The binder covers a largely helical surface of an anti-anti-sigma factor from Saccharothrix, where small and hydrophobic side chains lie among positively charged ones, with loops at the edges. It is a minibinder of 78 residues and meets this surface with its first two helices. All structures and binding outcomes here are computed, not measured.

Target sequence: MNGVPEQHSPLSTRCRCEVRQGNARACIAVTGEIDLSNAEELARVVVDALRVHRPQRLRLDLDGVTFLGAAGARALLQGRIEADREGCALEIGSAGTRVEKVLALCGVRADPLPSGVRSGSV

Starting binder: PNPKEEEIIELLRLFIENFRKNNNYDEEEMVDLFKDLIKDHGMTVEELRELLERVLEEMGAGGDEKLREFFERVFRRL

Predicted complex (target, then binder):
């Protein structure tokens, strides 16, 4: 029997939440390509996790992400803004080489506030 | 602009927004990513420069000396 033709699942996510020493921590594992067709879904998944779990820390695991477009990067930046508004530390886990370049250059990995000269070793 | 250009334009816009908000950037990574963009989209270095200049003008960032100097360094290495 032939298998059903698979759809390229544009985005697959798995969210877990654990409480540790009274601190709720959530983790979302993301798999697939993140582009215009699914960036809103990613943003919704992040916001839903923040609202449902009210975590103190939320980690996005991007090891399974094979492509990150501008819309995806904007969704991650929006998620960071929303997490900050909720008092949640949003952390981006490891990602592939190309995705890491986009994350770094779009400021997803940088300290967003305050802007200014950073002290410390370069 | 065609759909491929729109994706690049939006990515450049994000880079510029981040640069203007934060001073935490990596010239080496920008060079590497611009090389990838040129290759993946079958464009020339000059075509990418033209897109960047358009984005800078649209964002009112054409007079940002630090930003211009950064991208000039990047383009010299392409």
């Amino acid at each position: 029997m032939n298998g059903v033709p698979e759809q390229h699942s544009p985005l697959s996510t798995r969210c877990r939440c654990e409480v540790r020493q009274g601190n709720a921590r959530a983790c979302i594992a993301v798999t697939g390509e993140i582009d215009l067709s699914n960036a809103e879904e990613l943003a919704r998944v992040v916001v839903d996790a923040l609202r449902v779990h009210r975590p103190q820390r939320l980690r996005l695991d991007l090891d399974g992400v094979t492509f990150l477009g501008a819309a995806g990067a904007r969704a991650l930046l929006q998620g960071r803004i929303e997490a900050d508004r909720e008092g949640c530390a949003l952390e981006i886990g490891s990602a592939g080489t190309r995705v890491e370049k986009v994350l770094a250059l779009c400021g997803v990995r940088a300290d967003p506030l305050p802007s200014g000269v950073r002290s410390g070793s370069v | 602009p065609n759909p491929k250009e729109e994706e690049i334009i939006e990515l450049l816009r994000l880079f510029i927004e981040n640069f203007r908000k934060n001073n935490n950037y990596d010239e080496e990574e920008m060079v590497d990513l611009f090389k990838d963009l040129i290759k993946d989209h079958g464009m020339t270095v000059e075509e990418l420069r033209e897109l960047l200049e358009r984005v800078l003008e649209e964002m009112g960032a054409g007079g940002d000396e630090k930003l211009r100097e950064f991208f000039e360094r990047v383009f010299r290495r392409l």

Each step mutates the parent sequence, meaning the best binder so far. Only mutations from a step that improves on it are carried forward.

## Step 1: E10P+L14V

For the E10P+L14V variant, we'd expect weaker binding than the parent sequence's. In the binder's first helix, Glu10 forms a salt bridge with target Arg74, and Leu14 rests against target Ala70, Ala73, Arg74 and Cys106. The variant cannot be placed reliably. Proline removes the charge and tends to break helices, while valine shortens the hydrophobic reach, so either could be responsible.

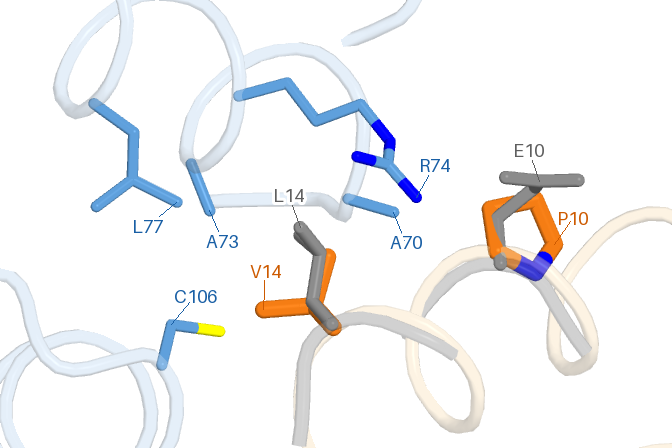
E10P and L14V overlaid on the earlier pose near target Ala70, Arg74 and Cys106, with old side chains gray, new ones orange and target residues blue. In every panel, a dashed line is a polar contact in that particular model; the description keeps to bonds found in a majority of the models.

## Step 2: E29D+L33F

Against the target, E29D+L33F makes for a better predicted binder and becomes the parent sequence. In the binder's second helix, Asp29 keeps glutamate's contact with target Leu105. Leu33 reaches target Arg98, Val102 and Leu105, whereas Phe33 meets Leu105 alone. The ring may fit that leucine more snugly, but neither mutation is tested separately.

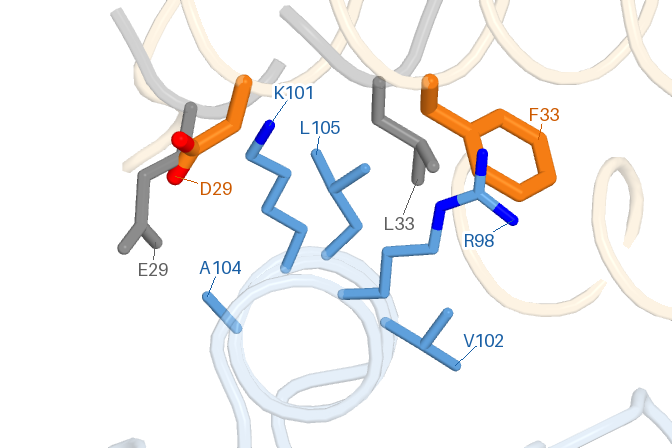
E29D and L33F beside target Arg98, Val102 and Leu105.

## Step 3: L11T+F15Y+Y25W

Given L11T+F15Y+Y25W, predicted binding drops sharply. In the parent sequence, Leu11 lies against target Gly69 and Ala70, Phe15 covers target Leu105 and Cys106, and the loop residue Tyr25 hydrogen-bonds to that leucine's backbone. No dependable pose emerges for the variant. Burying new hydroxyl groups may be costly, and tryptophan may crowd the loop.

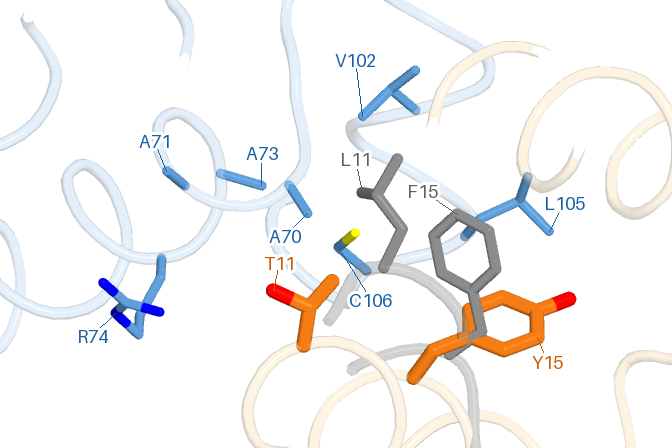
L11T and F15Y near target Ala70, Leu105 and Cys106.

## Step 4: L11I+D40I

Swapping in L11I+D40I is expected to leave a far weaker binder. Isoleucine branches close to the backbone, which may spoil Leu11's fit against target Gly69 and Ala70. It also cannot replace the salt bridge from binder Asp40 to target Arg98. With the variant's placement uncertain, both explanations remain inferences.

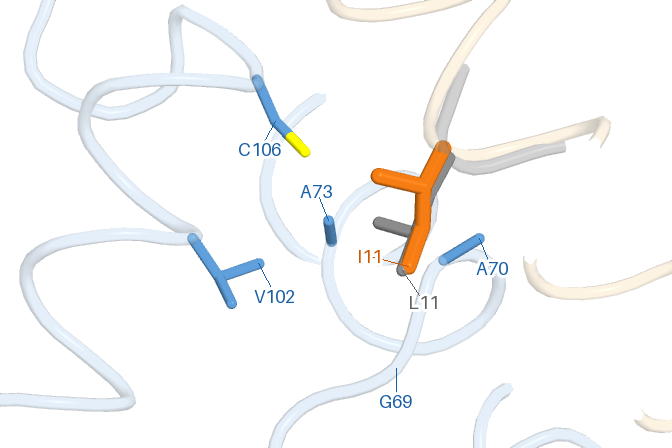
L11I near target Gly69, Ala70 and Val102.

## Step 5: E7D+F15M

With E7D+F15M, we'd expect binding on par with the parent sequence's, so neither mutation is kept. Binder Glu7 hydrogen-bonds to the backbone of target Leu36 and Ala70, while the shorter Asp7 only grazes Ala70. Met15 preserves phenylalanine's contacts with target Leu105 and Cys106, suggesting that this site does not require a ring.

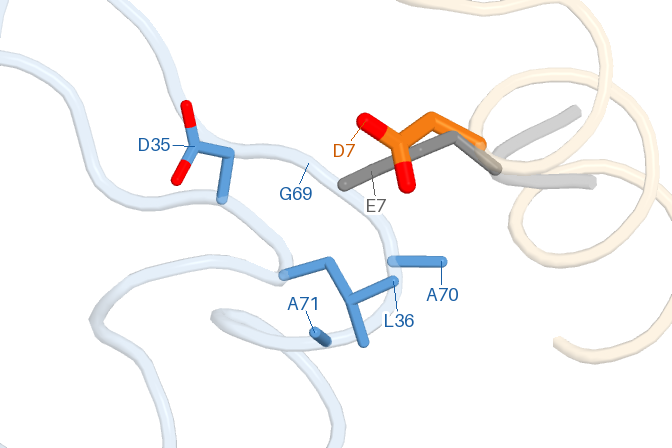
E7D near target Asp35, Leu36 and Ala70.

## Step 6: F15I+D32M

F15I+D32M makes for an essentially unchanged binder in the predictions. Binder Ile15 holds on to target Leu105 but misses Cys106. In the second helix, Met32 still leans on target Lys101, without aspartate's salt bridge. Hydrophobic contact along the lysine chain may compensate, or the bridge may be worth little.

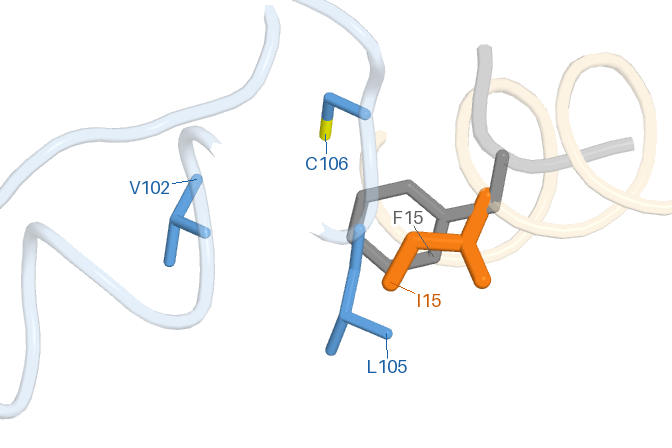
F15I beside target Val102, Leu105 and Cys106.

## Step 7: N22R+Y25L

Given N22R+Y25L, computed binding rises, and both mutations enter the parent sequence. At the end of the binder's first helix, Asn22 scarcely reaches target Leu113. The longer Arg22 lies along target Ala110 and Leu113 and hydrogen-bonds to the backbone of Asp111 in the same loop. Binder Leu25 gives up tyrosine's hydrogen bond but stays against target Leu105. The new loop contacts plausibly help, although the pair shares the credit.

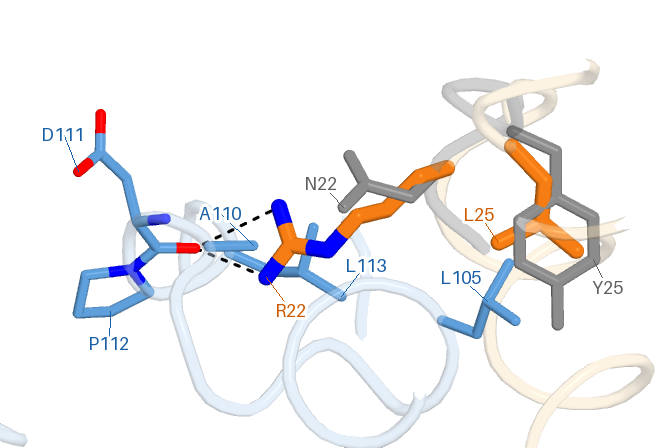
N22R and Y25L with target Leu105, Ala110, Asp111 and Leu113.

## Step 8: E10L+N18R+D36Q

Introducing E10L+N18R+D36Q leaves a much weaker predicted binder. Each mutation removes a polar interaction. Binder Leu10 loses the salt bridge to target Arg74, and Gln36 touches target Arg98 without pairing charges. Binder Arg18 still meets target Cys106 but lacks asparagine's hydrogen bond to the Leu105 backbone. Making the binder more positive probably also suits this basic surface poorly.

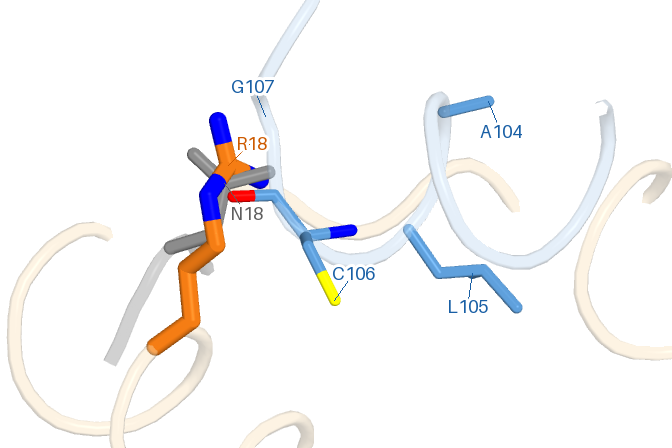
N18R near target Leu105, Cys106 and Gly107.

## Step 9: L11I+R22I+D26G

For L11I+R22I+D26G, we'd expect binding far below the parent sequence's. Binder Ile11 keeps target Ala70 but trades Gly69 for Val102. Ile22 only brushes target Leu113, having no side-chain hydrogen-bond donor, and Gly26 loses a faint contact with target Leu105. Binder Phe15 and Asn18 also stop packing against target Cys106, and Asn18's hydrogen bond moves from the Leu105 backbone to that of Cys106, suggesting a disturbance along the first helix.

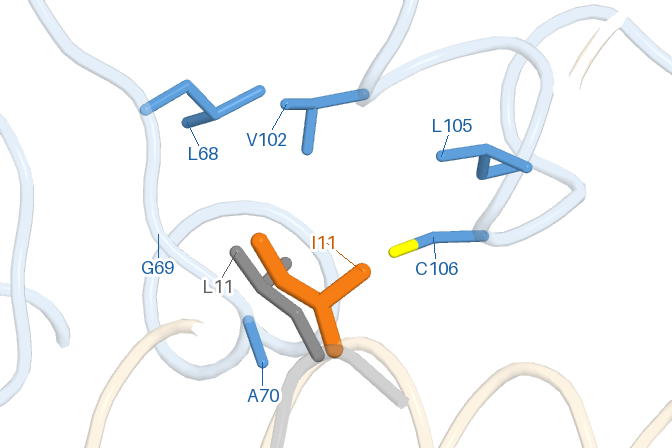
L11I among target Gly69, Ala70, Val102 and Cys106.

## Step 10: E10Y+R22N

Against the target, E10Y+R22N makes for a far worse modelled binder. Binder Tyr10 skims target Ala70 and Arg74 where glutamate makes a salt bridge, and Asn22 loses hold of the target loop. As in step 8, a large uncharged residue seems a poor substitute for Glu10, though losing Arg22 confounds the comparison.

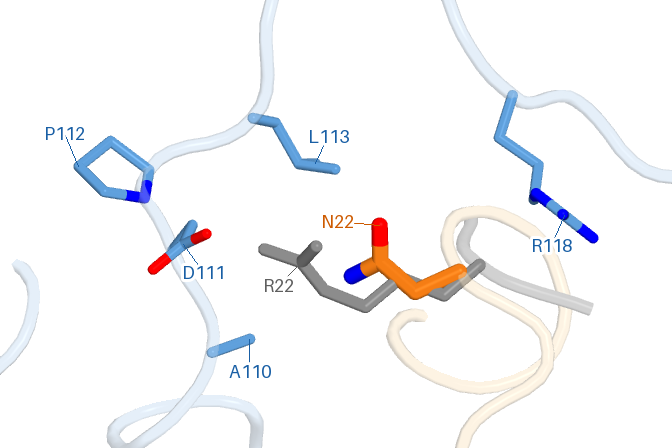
R22N near target Ala110, Asp111 and Leu113.

## Step 11: L14N+R22G

With L14N+R22G, predicted binding drops. Binder Leu14 sits against target Ala70, Arg74 and Cys106, but the polar Asn14 makes only glancing contact with target Leu77 and Cys106. Gly22 has no side chain to reach the target loop. The binder shifts and sheds packing at its Leu11, Asn18 and Asp32, which a new salt bridge from Asp29 to target Lys101 apparently cannot offset.

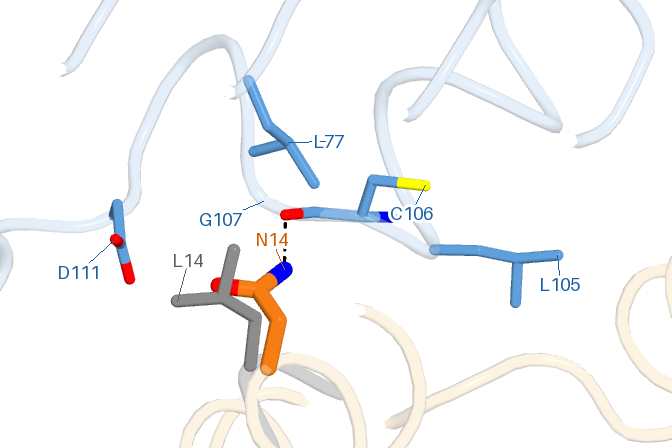
L14N near target Leu77 and Cys106, with the old binder overlaid on the new pose.

## Step 12: E6Q+E7N+F15M

Swapping in E6Q+E7N+F15M is predicted to leave a far stronger binder, which becomes the parent sequence. Binder position 6 has no lasting contact before or after. Asn7 keeps the hydrogen bond to target Ala70's backbone but not Leu36's, Met15 takes over the packing against target Leu105 and Cys106, and binder Leu11 leaves target Gly69.

These contacts do not explain the gain. F15M also appears in the neutral step 5, which points tentatively to the other mutations. Removing their negative charges may ease repulsion from nearby target Asp35, something Asp7 would not do.

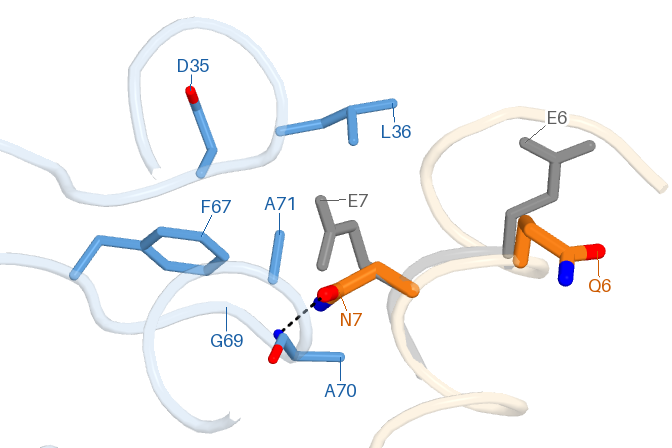
E6Q and E7N near target Asp35, Leu36 and Ala70.

## Step 13: E17A+L37Q

For E17A+L37Q, we'd expect binding to match the parent sequence's, which stays in place. Neither binder position holds a steady contact before or after, although Glu17 pairs with target Arg74 in the starting design. Binder Leu14 loses its contact with target Ala70 at no evident cost.

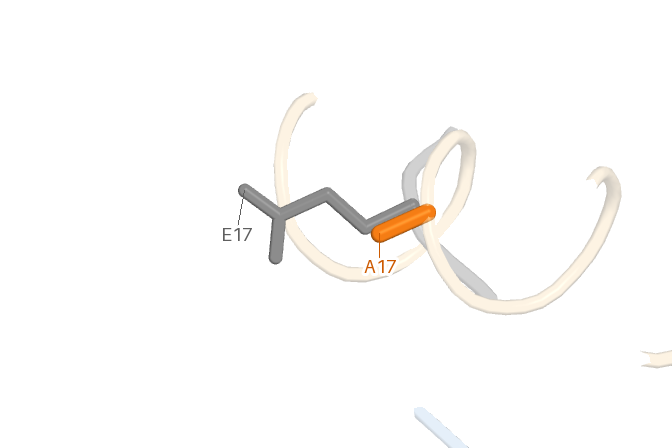
E17A, with no target residue close enough to draw.

## Step 14: N18I+R20S+R22Y

N18I+R20S+R22Y makes for a much poorer predicted binder. Binder Asn18 and Arg22 hydrogen-bond to the target backbone at Leu105 and Asp111 respectively, while Arg20 has no stable partner there. The variant has no trustworthy pose. Isoleucine's side chain cannot hydrogen-bond, and a rigid tyrosine may fail to follow arginine's path along the loop.

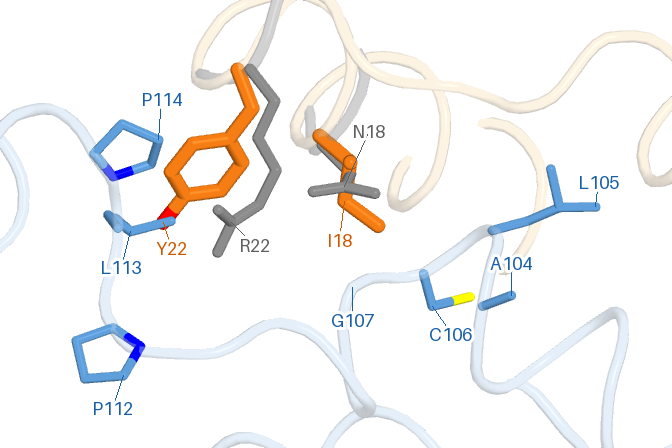
N18I and R22Y overlaid on the earlier pose near target Leu105, Cys106 and Leu113.

## Step 15: L11Q+L14Y+D26Y

Given L11Q+L14Y+D26Y, computed binding falls steeply. Binder Leu11 and Leu14 both press against target Ala70, while Asp26 only brushes target Leu105. The new contacts cannot be assigned with confidence. A polar glutamine and a bulky tyrosine probably fit poorly where the leucines meet small target residues.

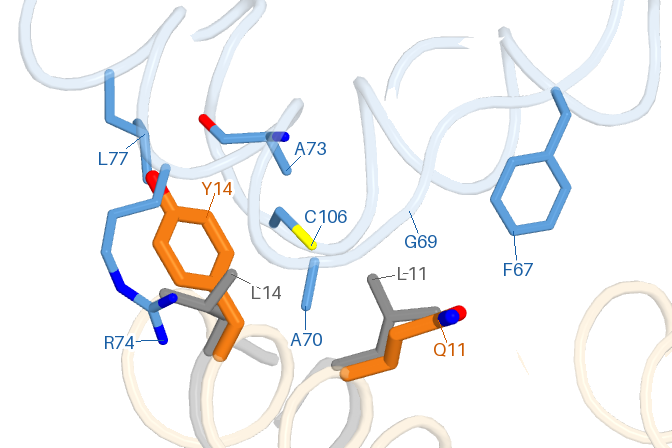
L11Q and L14Y overlaid on the earlier pose near target Ala70, Arg74 and Cys106.

## Step 16: R20E+M30A

Introducing R20E+M30A is expected to leave a weaker binder. Met30, in the binder's second helix, rests on target Leu105, which Ala30 hardly reaches, and binder Met15 also loses target Cys106. Thinner hydrophobic packing is the likely cause. Position 20 stays out of steady contact, though its charge reversal could still contribute.

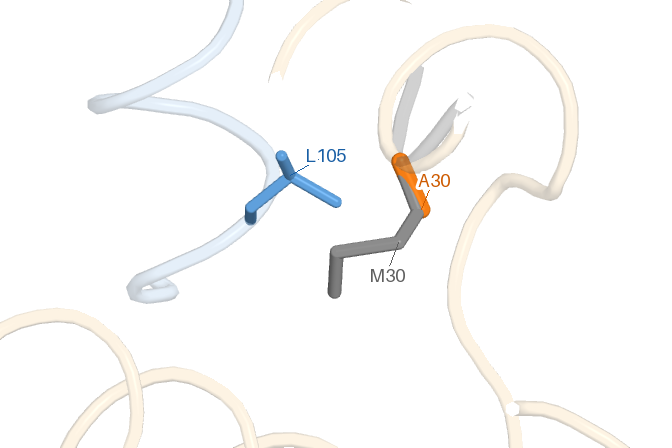
M30A beside target Leu105.

## Step 17: N7Q+L11F+D26T

For N7Q+L11F+D26T, we'd expect far weaker binding than the parent sequence's. Binder Gln7 loses asparagine's hydrogen bond to target Ala70 and merely grazes Phe67 and Gly69. Binder Phe11 adds target Gly69 and Val102 to its Ala70 contact, while Thr26, like aspartate, remains marginal at target Leu105. Wider contact need not mean a better fit: the ring may crowd the site, and glutamine may be too long for the hydrogen bond.

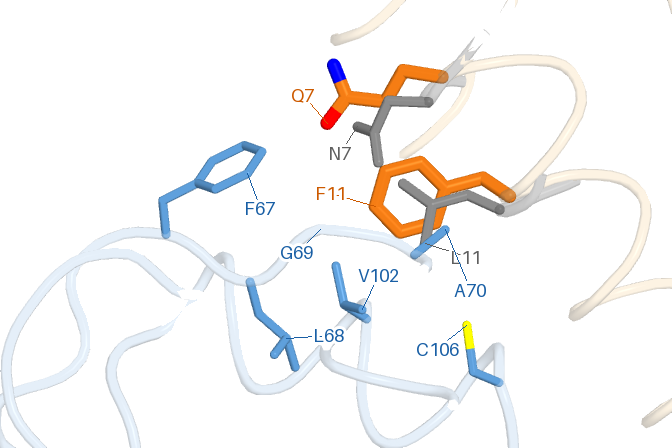
N7Q and L11F near target Phe67, Gly69, Ala70 and Val102.

## The resulting binder

The best design comes from step 12 and carries E6Q+E7N+F15M+N22R+Y25L+E29D+L33F. It is predicted to bind far better than the start, with a confidently modelled interface.

Final sequence: PNPKEQNIIELLRLMIENFRKRNNLDEEDMVDFFKDLIKDHGMTVEELRELLERVLEEMGAGGDEKLREFFERVFRRL

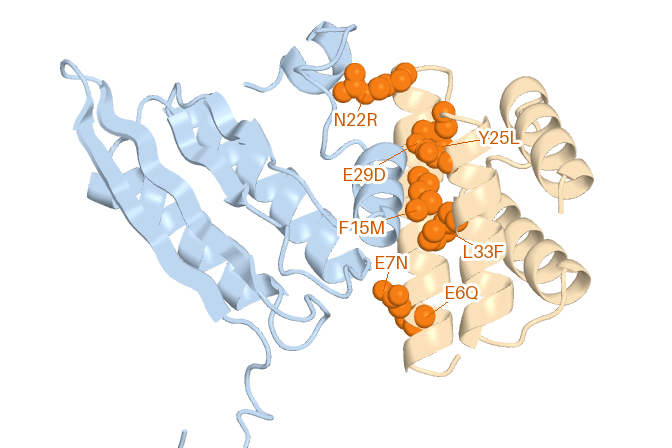
The whole final complex, with the target pale blue, the binder pale orange and side chains that differ from the start as orange spheres.

The predictions favor a hydrophobic center. Binder Leu11 and Leu14 cover target Ala70, with Leu14 extending to Cys106, and binder Met15, Leu25, Met30 and Phe33 gather around target Leu105. Position 15 appears to accept several nonpolar shapes.

Around this center, they favor side chains that hydrogen-bond to the target backbone: binder Asn7 to Ala70, Asn18 to Leu105 and Arg22 to Asp111. Binder acids answer the target's positive charges, with Glu10 facing Arg74, Asp36 and Asp40 facing Arg98, and the seemingly more dispensable Asp32 facing Lys101. Neutral amides appear preferable at binder positions 6 and 7.

Because mutations come in groups, single-position rules remain inferences. Still, the predictions argue against replacing Leu11 or Leu14, removing Glu10's charge, trimming Met30, or giving up the backbone hydrogen bonds of Asn18 and Arg22.